# Redesigning a nanobody against a WYL domain-containing protein

The target is a WYL domain-containing protein from the Parcubacteria group.

Target sequence: MSKCKYKNMNYTTLETIKKAGRSRIILRIIYTEKDGVNEGWRHIEPYSLSGDGNNYALFAWDIEKGGIRRFTLSRIDDVELTAKTFIPRYPVEIL

Starting nanobody, numbered sequentially along its chain: QVQLQESGGGLVQPGGSLRLSCAASGRTDGLYWGGWFRQAPGKGREFVASILRRIPYTDYTDSVKGRFTISRDNAKNTMYLQMNNLKPEDTATYYCARNREWLEGGDPSKVEHWGQGTQVTVSS

Modelled complex:
């Protein structure tokens, strides 16, 4: 796939997630579900990134809904670090 | 040098229950994804359920949602499939599978390690 997406701007989502995982920082994200539903900003605790080739997903605790959810990277519309940290519920495997 | 051994298969009447186990041995510490597949005669292996090793995330094919529950005991390197309200269409050889990475949709062509299979037969 085009590698120009991983320069100055296309790496921002992945690098933000990686920083949050390494530093135990709560993220807020805007995510569009497969059916198009978007519930605005929500807060997550990131735990792992995993995938097979181009199908990478973030597995994170959704603070508002209470549970681990799978967030497909291509459907994360926006992601930001917050000022809050979390005490991990599970091992954090984002390095 | 990973070996997977399924157990718990058998013959059961419709509406009955079975619990499958998959014991893993060898170098299992990097195997993040675990899953169950099944194969009916003359068909390909189809995804049934998956679980992640270190977080409580599970996935199921639609036809088993609400009836099957995948679980794990990491201390025993063992994965389980509790199958309730079994139907004749659940008849198949069930295979456990493990992989280093998460597999979207449980693509069998990307599975790194397979068990030998255990037969589940649901007949009236």
């Amino acid at each position: 796939m085009s590698k120009c997406k991983y320069k100055n701007m296309n790496y921002t989502t992945l690098e933000t997630i990686k920083k949050a995982g390494r530093s135990r920082i709560i993220l807020r994200i805007i995510y569009t579900e497969k059916d198009g539903v978007n519930e605005g900003w929500r807060h997550i605790e990131p735990y792992s990134l995993s995938g097979d080739g181009n199908n990478y997903a973030l597995f994170a605790w959704d603070i508002e809904k209470g549970g681990i959810r799978r967030f497909t990277l291509s459907r994360i519309d926006d992601v930001e670090l917050t000022a809050k940290t979390f005490i991990p519920r599970y091992p954090v495997e984002i390095l | 040098q990973v070996q997977l051994q399924e157990s718990g298969g058998g013959l059961v009447q419709p509406g009955g229950s079975l619990r499958l186990s998959c014991a893993a041995s060898g170098r299992t510490d990097g195997l993040y994804w675990g899953g169950w597949f099944r194969q009916a005669p003359g068909k390909g292996r189809e995804f049934v359920a998956s679980i992640l090793r270190r977080i409580p995330y599970t996935d199921y094919t639609d036809s088993v949602k609400g009836r099957f529950t995948i679980s794990r005991d990491n201390a025993k390197n063992t994965m389980y499939l509790q199958m309730n309200n079994l139907k004749p269409e659940d008849t198949a050889t069930y295979y456990c599978a493990r992989n280093r990475e998460w597999l979207e949709g449980g693509d069998p062509s990307k599975v790194e390690h397979w068990g030998q299979g255990t037969q589940v037969t649901v007949s009236s």

Every structure and outcome here reflects a computed view of the interface, not a lab measurement.

## Y57F

Judged against the starting design, this candidate's predicted hold on the target is about unchanged. In the binder's CDR2 loop, F57 still rests against target F59, I68 and R70, but lacks the hydroxyl that hydrogen-bonded to R70. That suggests the ring matters more than the bond. Y57 stays.

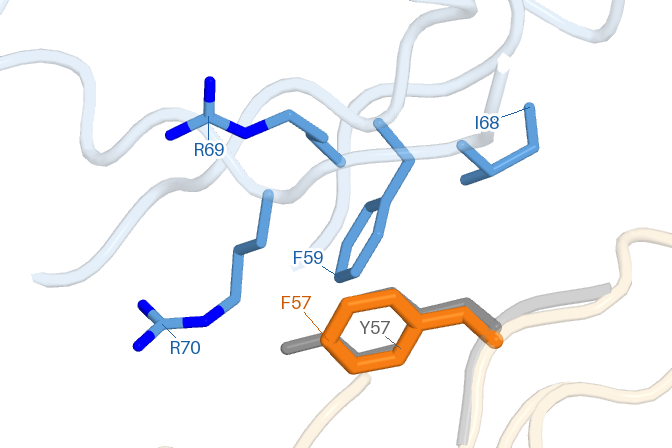
Y57F beside target F59, I68, R69 and R70, with the old side chain gray, the new one orange and target residues blue. These views use one predicted model apiece and draw its polar contacts as dashes; the description keeps to bonds found in a majority of the models.

## I55L and P56I

Per the model, this pair probably impairs recognition severely. In the starting CDR2, I55 and P56 together cover target F59, I68 and Y90. The candidate cannot be placed reliably on the target, so no new contacts reveal which substitution is responsible. Both are dropped.

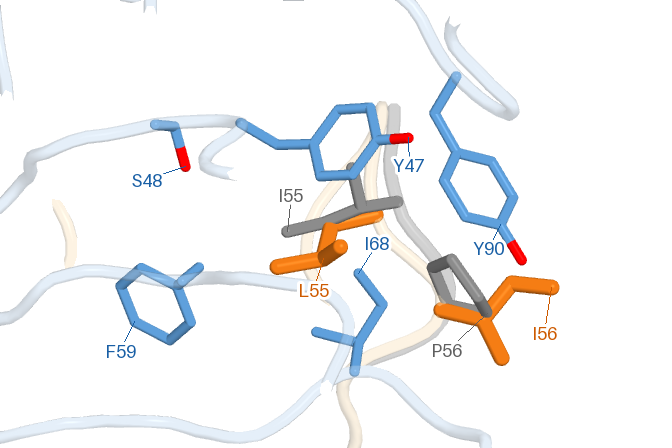
I55L and P56I overlaid on the earlier pose, near target Y47, F59, I68 and Y90.

## Y32D, R54F and W102Y

This candidate is predicted to bind worse and is set aside. In CDR1, Y32D gives up contacts with target S48 and S50 and puts a negative charge near target E93, while R54F removes CDR2's salt bridge to that same glutamate. In CDR3, Y102 preserves much of the tryptophan's role. Repulsion from E93 is plausible, though no substitution is isolated.

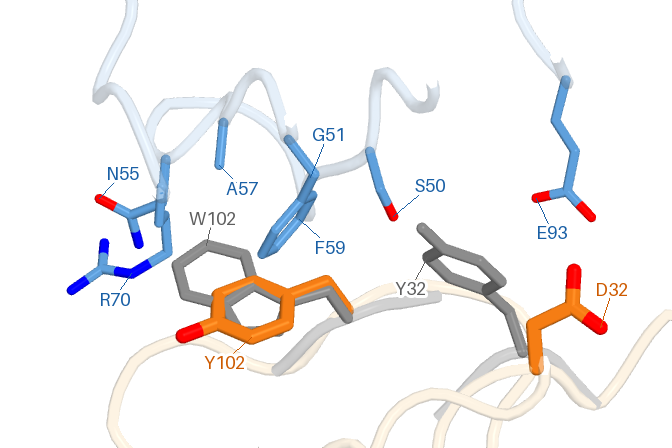
W102Y and Y32D with target S50, F59, R70 and E93.

## R54Y, P56K and K110Y

Against the best design so far, still the original, the modelled hold is far looser. Originally, binder R54 pairs with target E93, P56 lies against target I68 and Y90, and CDR3's K110 touches target D52. Lysine may fit poorly on the proline's hydrophobic patch, but without a dependable pose that is conjecture. None is kept.

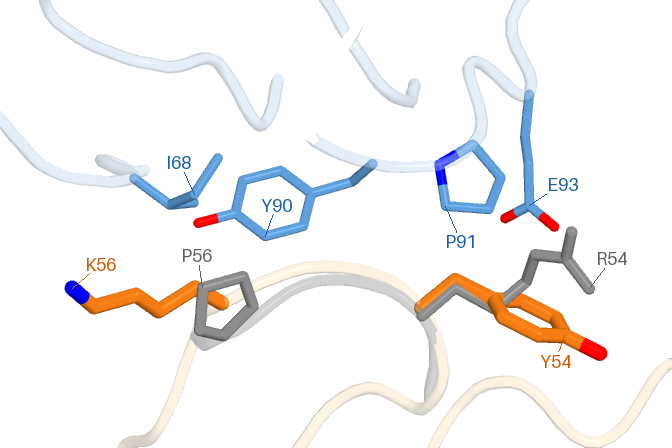
R54Y and P56K overlaid on the earlier pose, near target I68, Y90, P91 and E93.

## L52M

The model suggests L52M probably leaves recognition intact. Methionine, also hydrophobic, takes over this CDR2 leucine's contact with target F59. Binder Y32 meanwhile trades target S48 and S50 for E93. With no net gain, L52 stays.

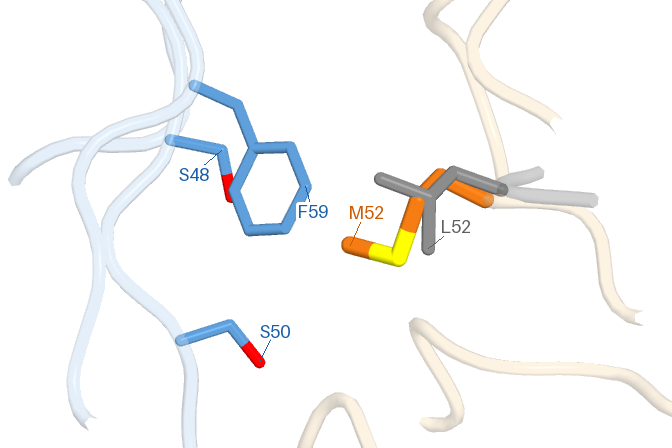
L52M beside target S48, S50 and F59.

## Y32S and D59E

Here the prediction is better binding, making this the best design so far. The small S32 gives up the tyrosine's contacts with target S48 and S50. In CDR2, D59 had no steady partner, whereas the longer E59 reaches a salt bridge with target R70. Binder Y57 also picks up target R69. Either substitution could be responsible, and both carry forward.

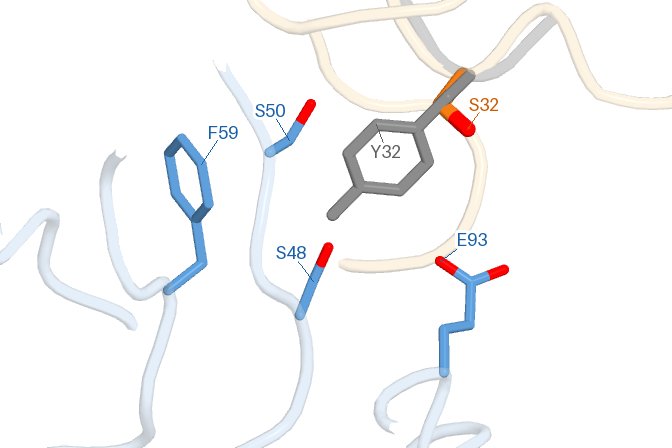
Y32S with target S48, S50, F59 and E93.

## L52N and K110R

Judged against the new best, the computed hold is neither firmer nor looser. Polar N52 lets go of target F59, but binder W33 now touches that ring, perhaps compensating. R110 preserves the lysine's positive charge and its salt bridge to target D52. Neither is adopted.

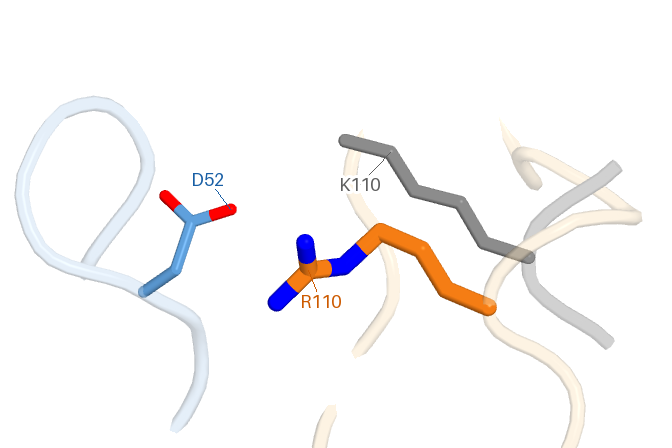
K110R beside target D52.

## P56W, W102F and K110H

Per the model, these substitutions probably weaken recognition greatly, and all are discarded. Bulky W56 keeps target Y90 but loses I68, and H110 gives up the salt bridge to target D52. F102 retains the tryptophan's contacts, so the other changes look likelier causes.

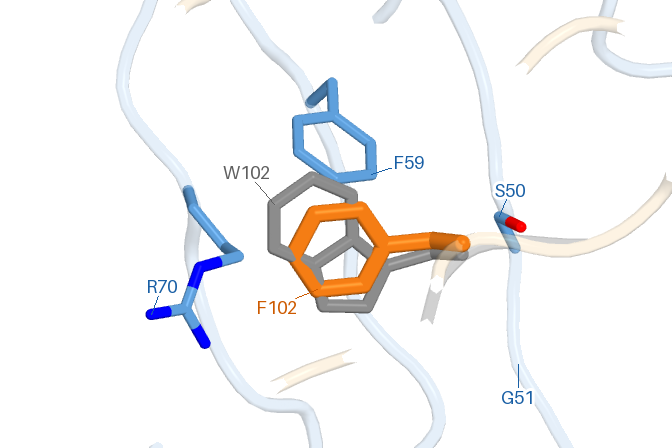
W102F with target S50, G51, F59 and R70.

## L52V and E59Q

This candidate is expected to bind far worse. The smaller V52 still touches target F59, neutral Q59 loses the salt bridge to target R70, and binder Y57 slips off target R69. These modest shifts do not readily explain so large a drop. L52 and E59 stay.

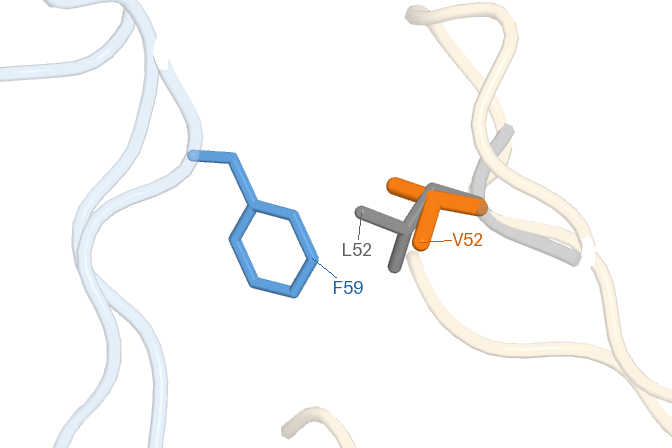
L52V beside target F59.

## L52Y, P56G and K110Y

Compared with the best design so far, the predicted hold is looser. Y52 extends beyond target F59 to S48 and S50. However, G56 has no side chain to cover target I68 and Y90, and Y110 loses the charge pairing with target D52. Those losses may outweigh the new ring's contacts. The set is dropped.

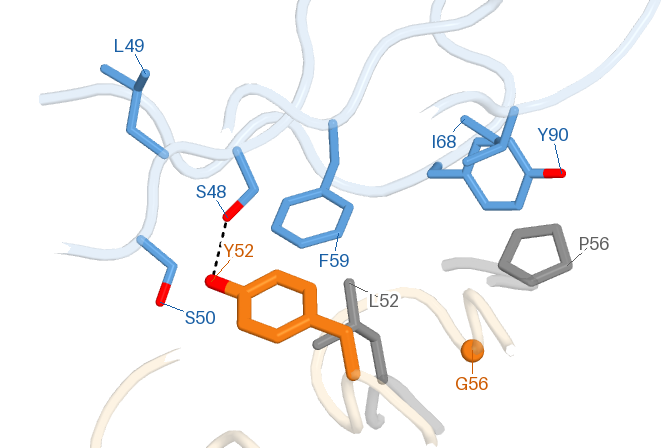
L52Y and P56G with target S48, S50, F59, I68 and Y90.

## L52F, P56D and Y57S

By the model's account, recognition probably suffers badly. The replaced residues cover target F59, I68, R69, R70 and Y90, and the candidate finds no trustworthy binding position. Adding a charge at binder position 56 while removing the ring at 57 may spoil the hydrophobic fit. Nothing carries forward.

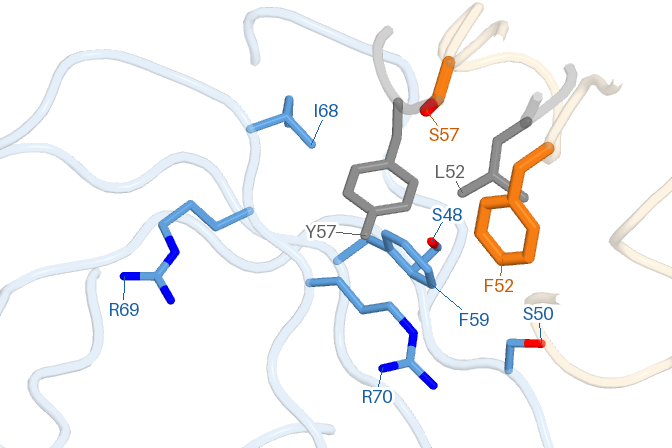
Y57S and L52F with target S48, F59, I68, R69 and R70.

## S32K

The S32K candidate is predicted to bind better and becomes the best design so far. Where serine had no stable contact, the long lysine just grazes target S48, L49, S50 and E93. Binder E101 loses its hydrogen bond to the target's G51 backbone. Positive charge near E93 may help, consistent with the earlier Y32D candidate, but such light contacts leave the reason uncertain.

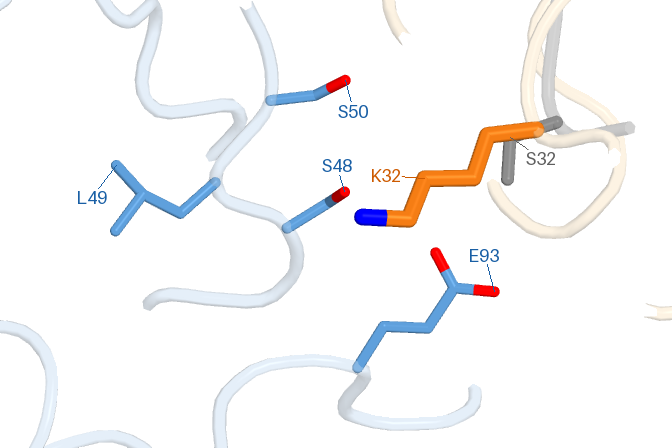
S32K beside target S48, L49, S50 and E93.

## L52F, R54L and I55L

Judged against the S32K design, the modelled hold is firmer, and all three substitutions carry forward. F52 keeps target F59 and adds S48. L54 surrenders the salt bridge but still lies against target P91 and E93. L55 adds target I68 to the isoleucine's Y47, F59 and Y90, and binder E101 regains its bond to target G51.

Fuller hydrophobic coverage is a reasonable explanation, although the credit belongs to the group. L52F and I55L each appeared earlier in a far worse candidate, both times alongside a replacement of P56.

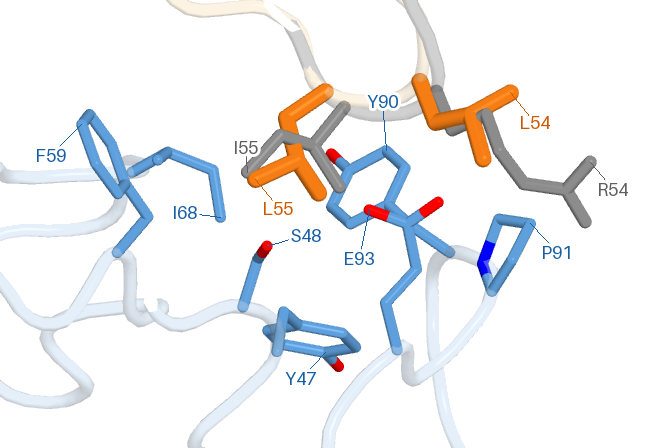
I55L and R54L with target Y47, F59, I68, Y90, P91 and E93.

## E59A

Per the model, E59A probably leaves recognition about where it was. Alanine loses the salt bridge to target R70, and binder Y57 loses its hydrogen bond there too, while binder K32 gains one to target S48. The bridge appears dispensable in this background, but removing it brings no advantage, so E59 stays.

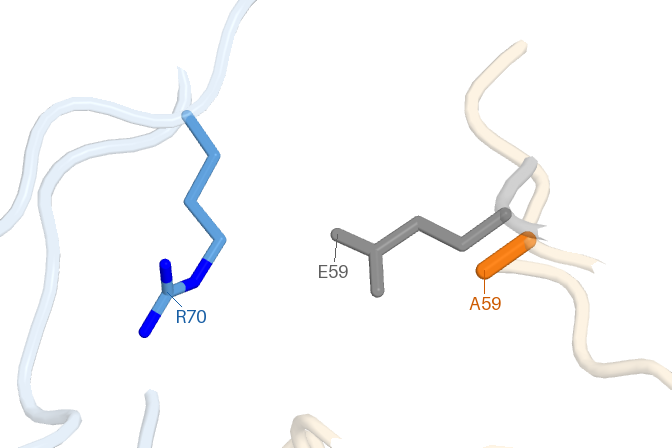
E59A beside target R70.

## E104M

This candidate is predicted to bind about the same and is not adopted. In CDR3, methionine keeps the glutamate's packing against target N55 and R70 without the salt bridge. Again, a single charge pairing with R70 seems optional, perhaps because binder E59 supplies another.

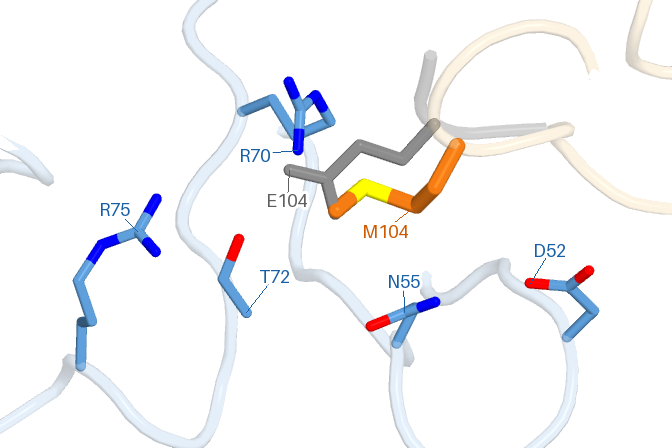
E104M with target D52, N55, R70, T72 and R75.

## Y57P and E104I

Against the best design so far, the computed hold is far looser, and both substitutions are dropped. Binder Y57 had spanned target F59, I68, R69 and R70, while E104 met target N55 and R70. No reliable complex emerges. Proline removes the aromatic ring and may distort CDR2, though E104I could contribute.

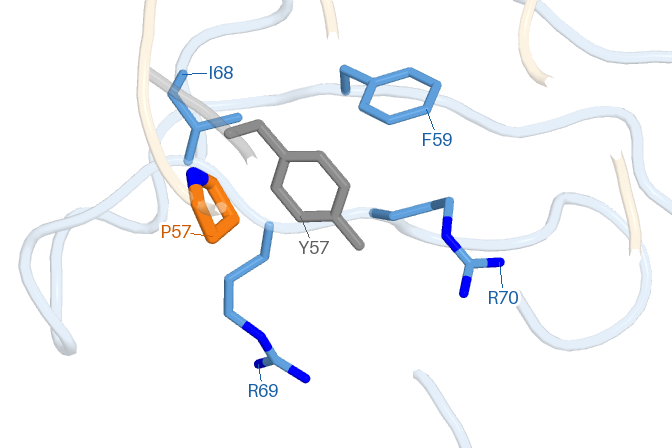
Y57P overlaid on the earlier pose, near target F59, I68, R69 and R70.

## L55I and Y57E

The model indicates that this pair probably impairs recognition sharply. I55 loses target Y47 and I68, and E57 retains only target F59. Since isoleucine served at binder position 55 in earlier designs, swapping a broad ring for an acid is the likelier problem. Neither is kept.

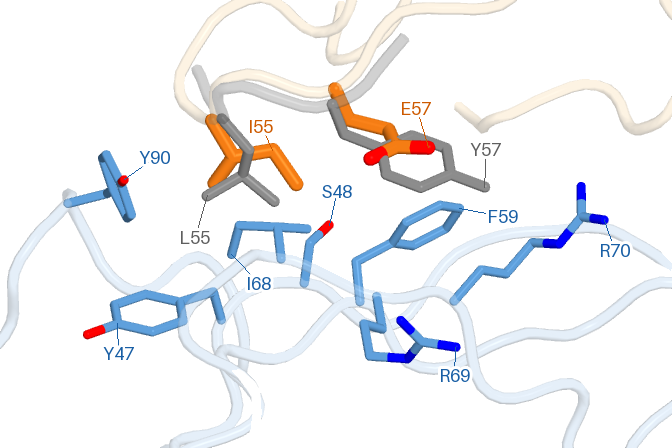
L55I and Y57E with target Y47, F59, I68, R69, R70 and Y90.

## Y57D

On its own, Y57D is predicted to make binding far worse. Aspartate touches target F59 and forms a salt bridge with R70, but loses the tyrosine's packing against I68, R69 and R70. Binder L55 also parts from target I68, and binder E104 from R70. A matching charge apparently cannot replace the ring's surface, so Y57 stays.

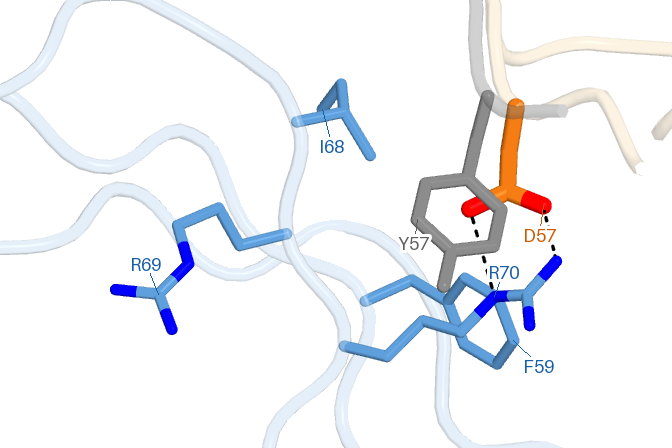
Y57D beside target F59, I68, R69 and R70.

## P56E, Y57H and E59D

Relative to the best design so far, the predicted hold is much looser. E56 leaves target I68 and Y90, and the smaller H57 keeps target F59 and R70 but loses I68 and R69. D59 maintains the salt bridge to target R70, so lost packing seems the more probable cause. The candidate is discarded.

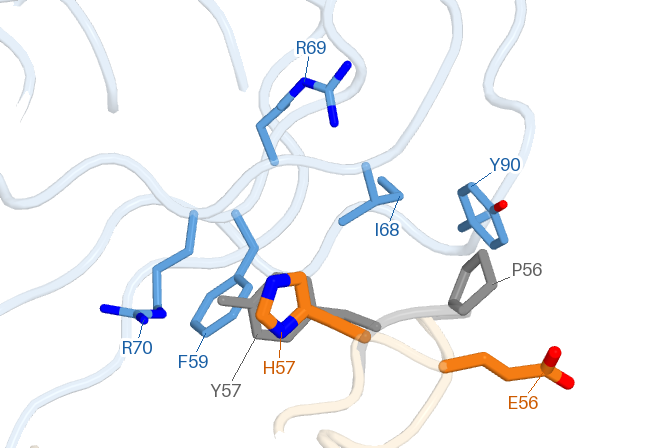
Y57H and P56E with target F59, I68, R69, R70 and Y90.

## The final design

The overall best carries Y32K, L52F, R54L, I55L and D59E. It is predicted to bind far better than the starting nanobody, with a confidently modelled interface.

Final sequence: QVQLQESGGGLVQPGGSLRLSCAASGRTDGLKWGGWFRQAPGKGREFVASIFRLLPYTEYTDSVKGRFTISRDNAKNTMYLQMNNLKPEDTATYYCARNREWLEGGDPSKVEHWGQGTQVTVSS

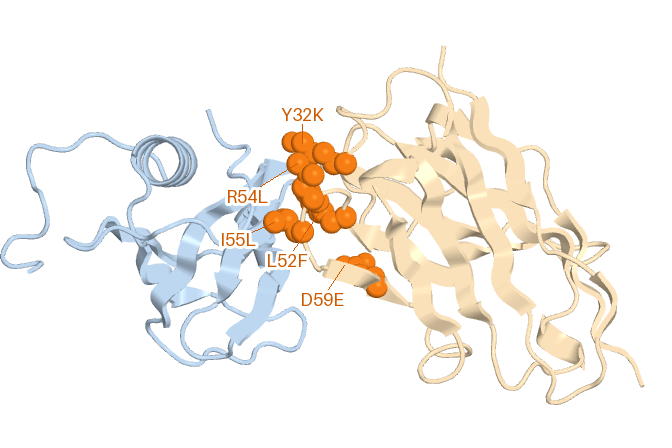
The whole final complex, with the target pale blue, the binder pale orange and side chains that differ from the start as orange spheres.

## What this target wants from a binder

The predictions favor a hydrophobic CDR2 spread over target Y47, F59, I68, Y90 and P91. Binder position 57 wants an aromatic ring, tyrosine or phenylalanine. Proline is the safest choice at 56: every candidate replacing it fares worse, although each also carries other substitutions. Around these, F52, L54 and L55 are favored as a set.

In CDR1, the predictions prefer lysine to serine at 32, where it hydrogen-bonds to the target's L49 backbone in the final model. In CDR3, they support keeping polar E101 against target S50 and G51, aromatic W102 against target S50 and F59, and a positive residue at 110 for target D52, though none of these is tested alone. Binder E59 and E104 pair with target R70, but either charge can go individually at little predicted cost.

The changes to avoid are acidic or small residues at binder position 57, replacements for P56, and probably a negative charge near target E93. Above all, the predictions favor keeping the packing over target F59 and I68, even when giving it up would buy a salt bridge.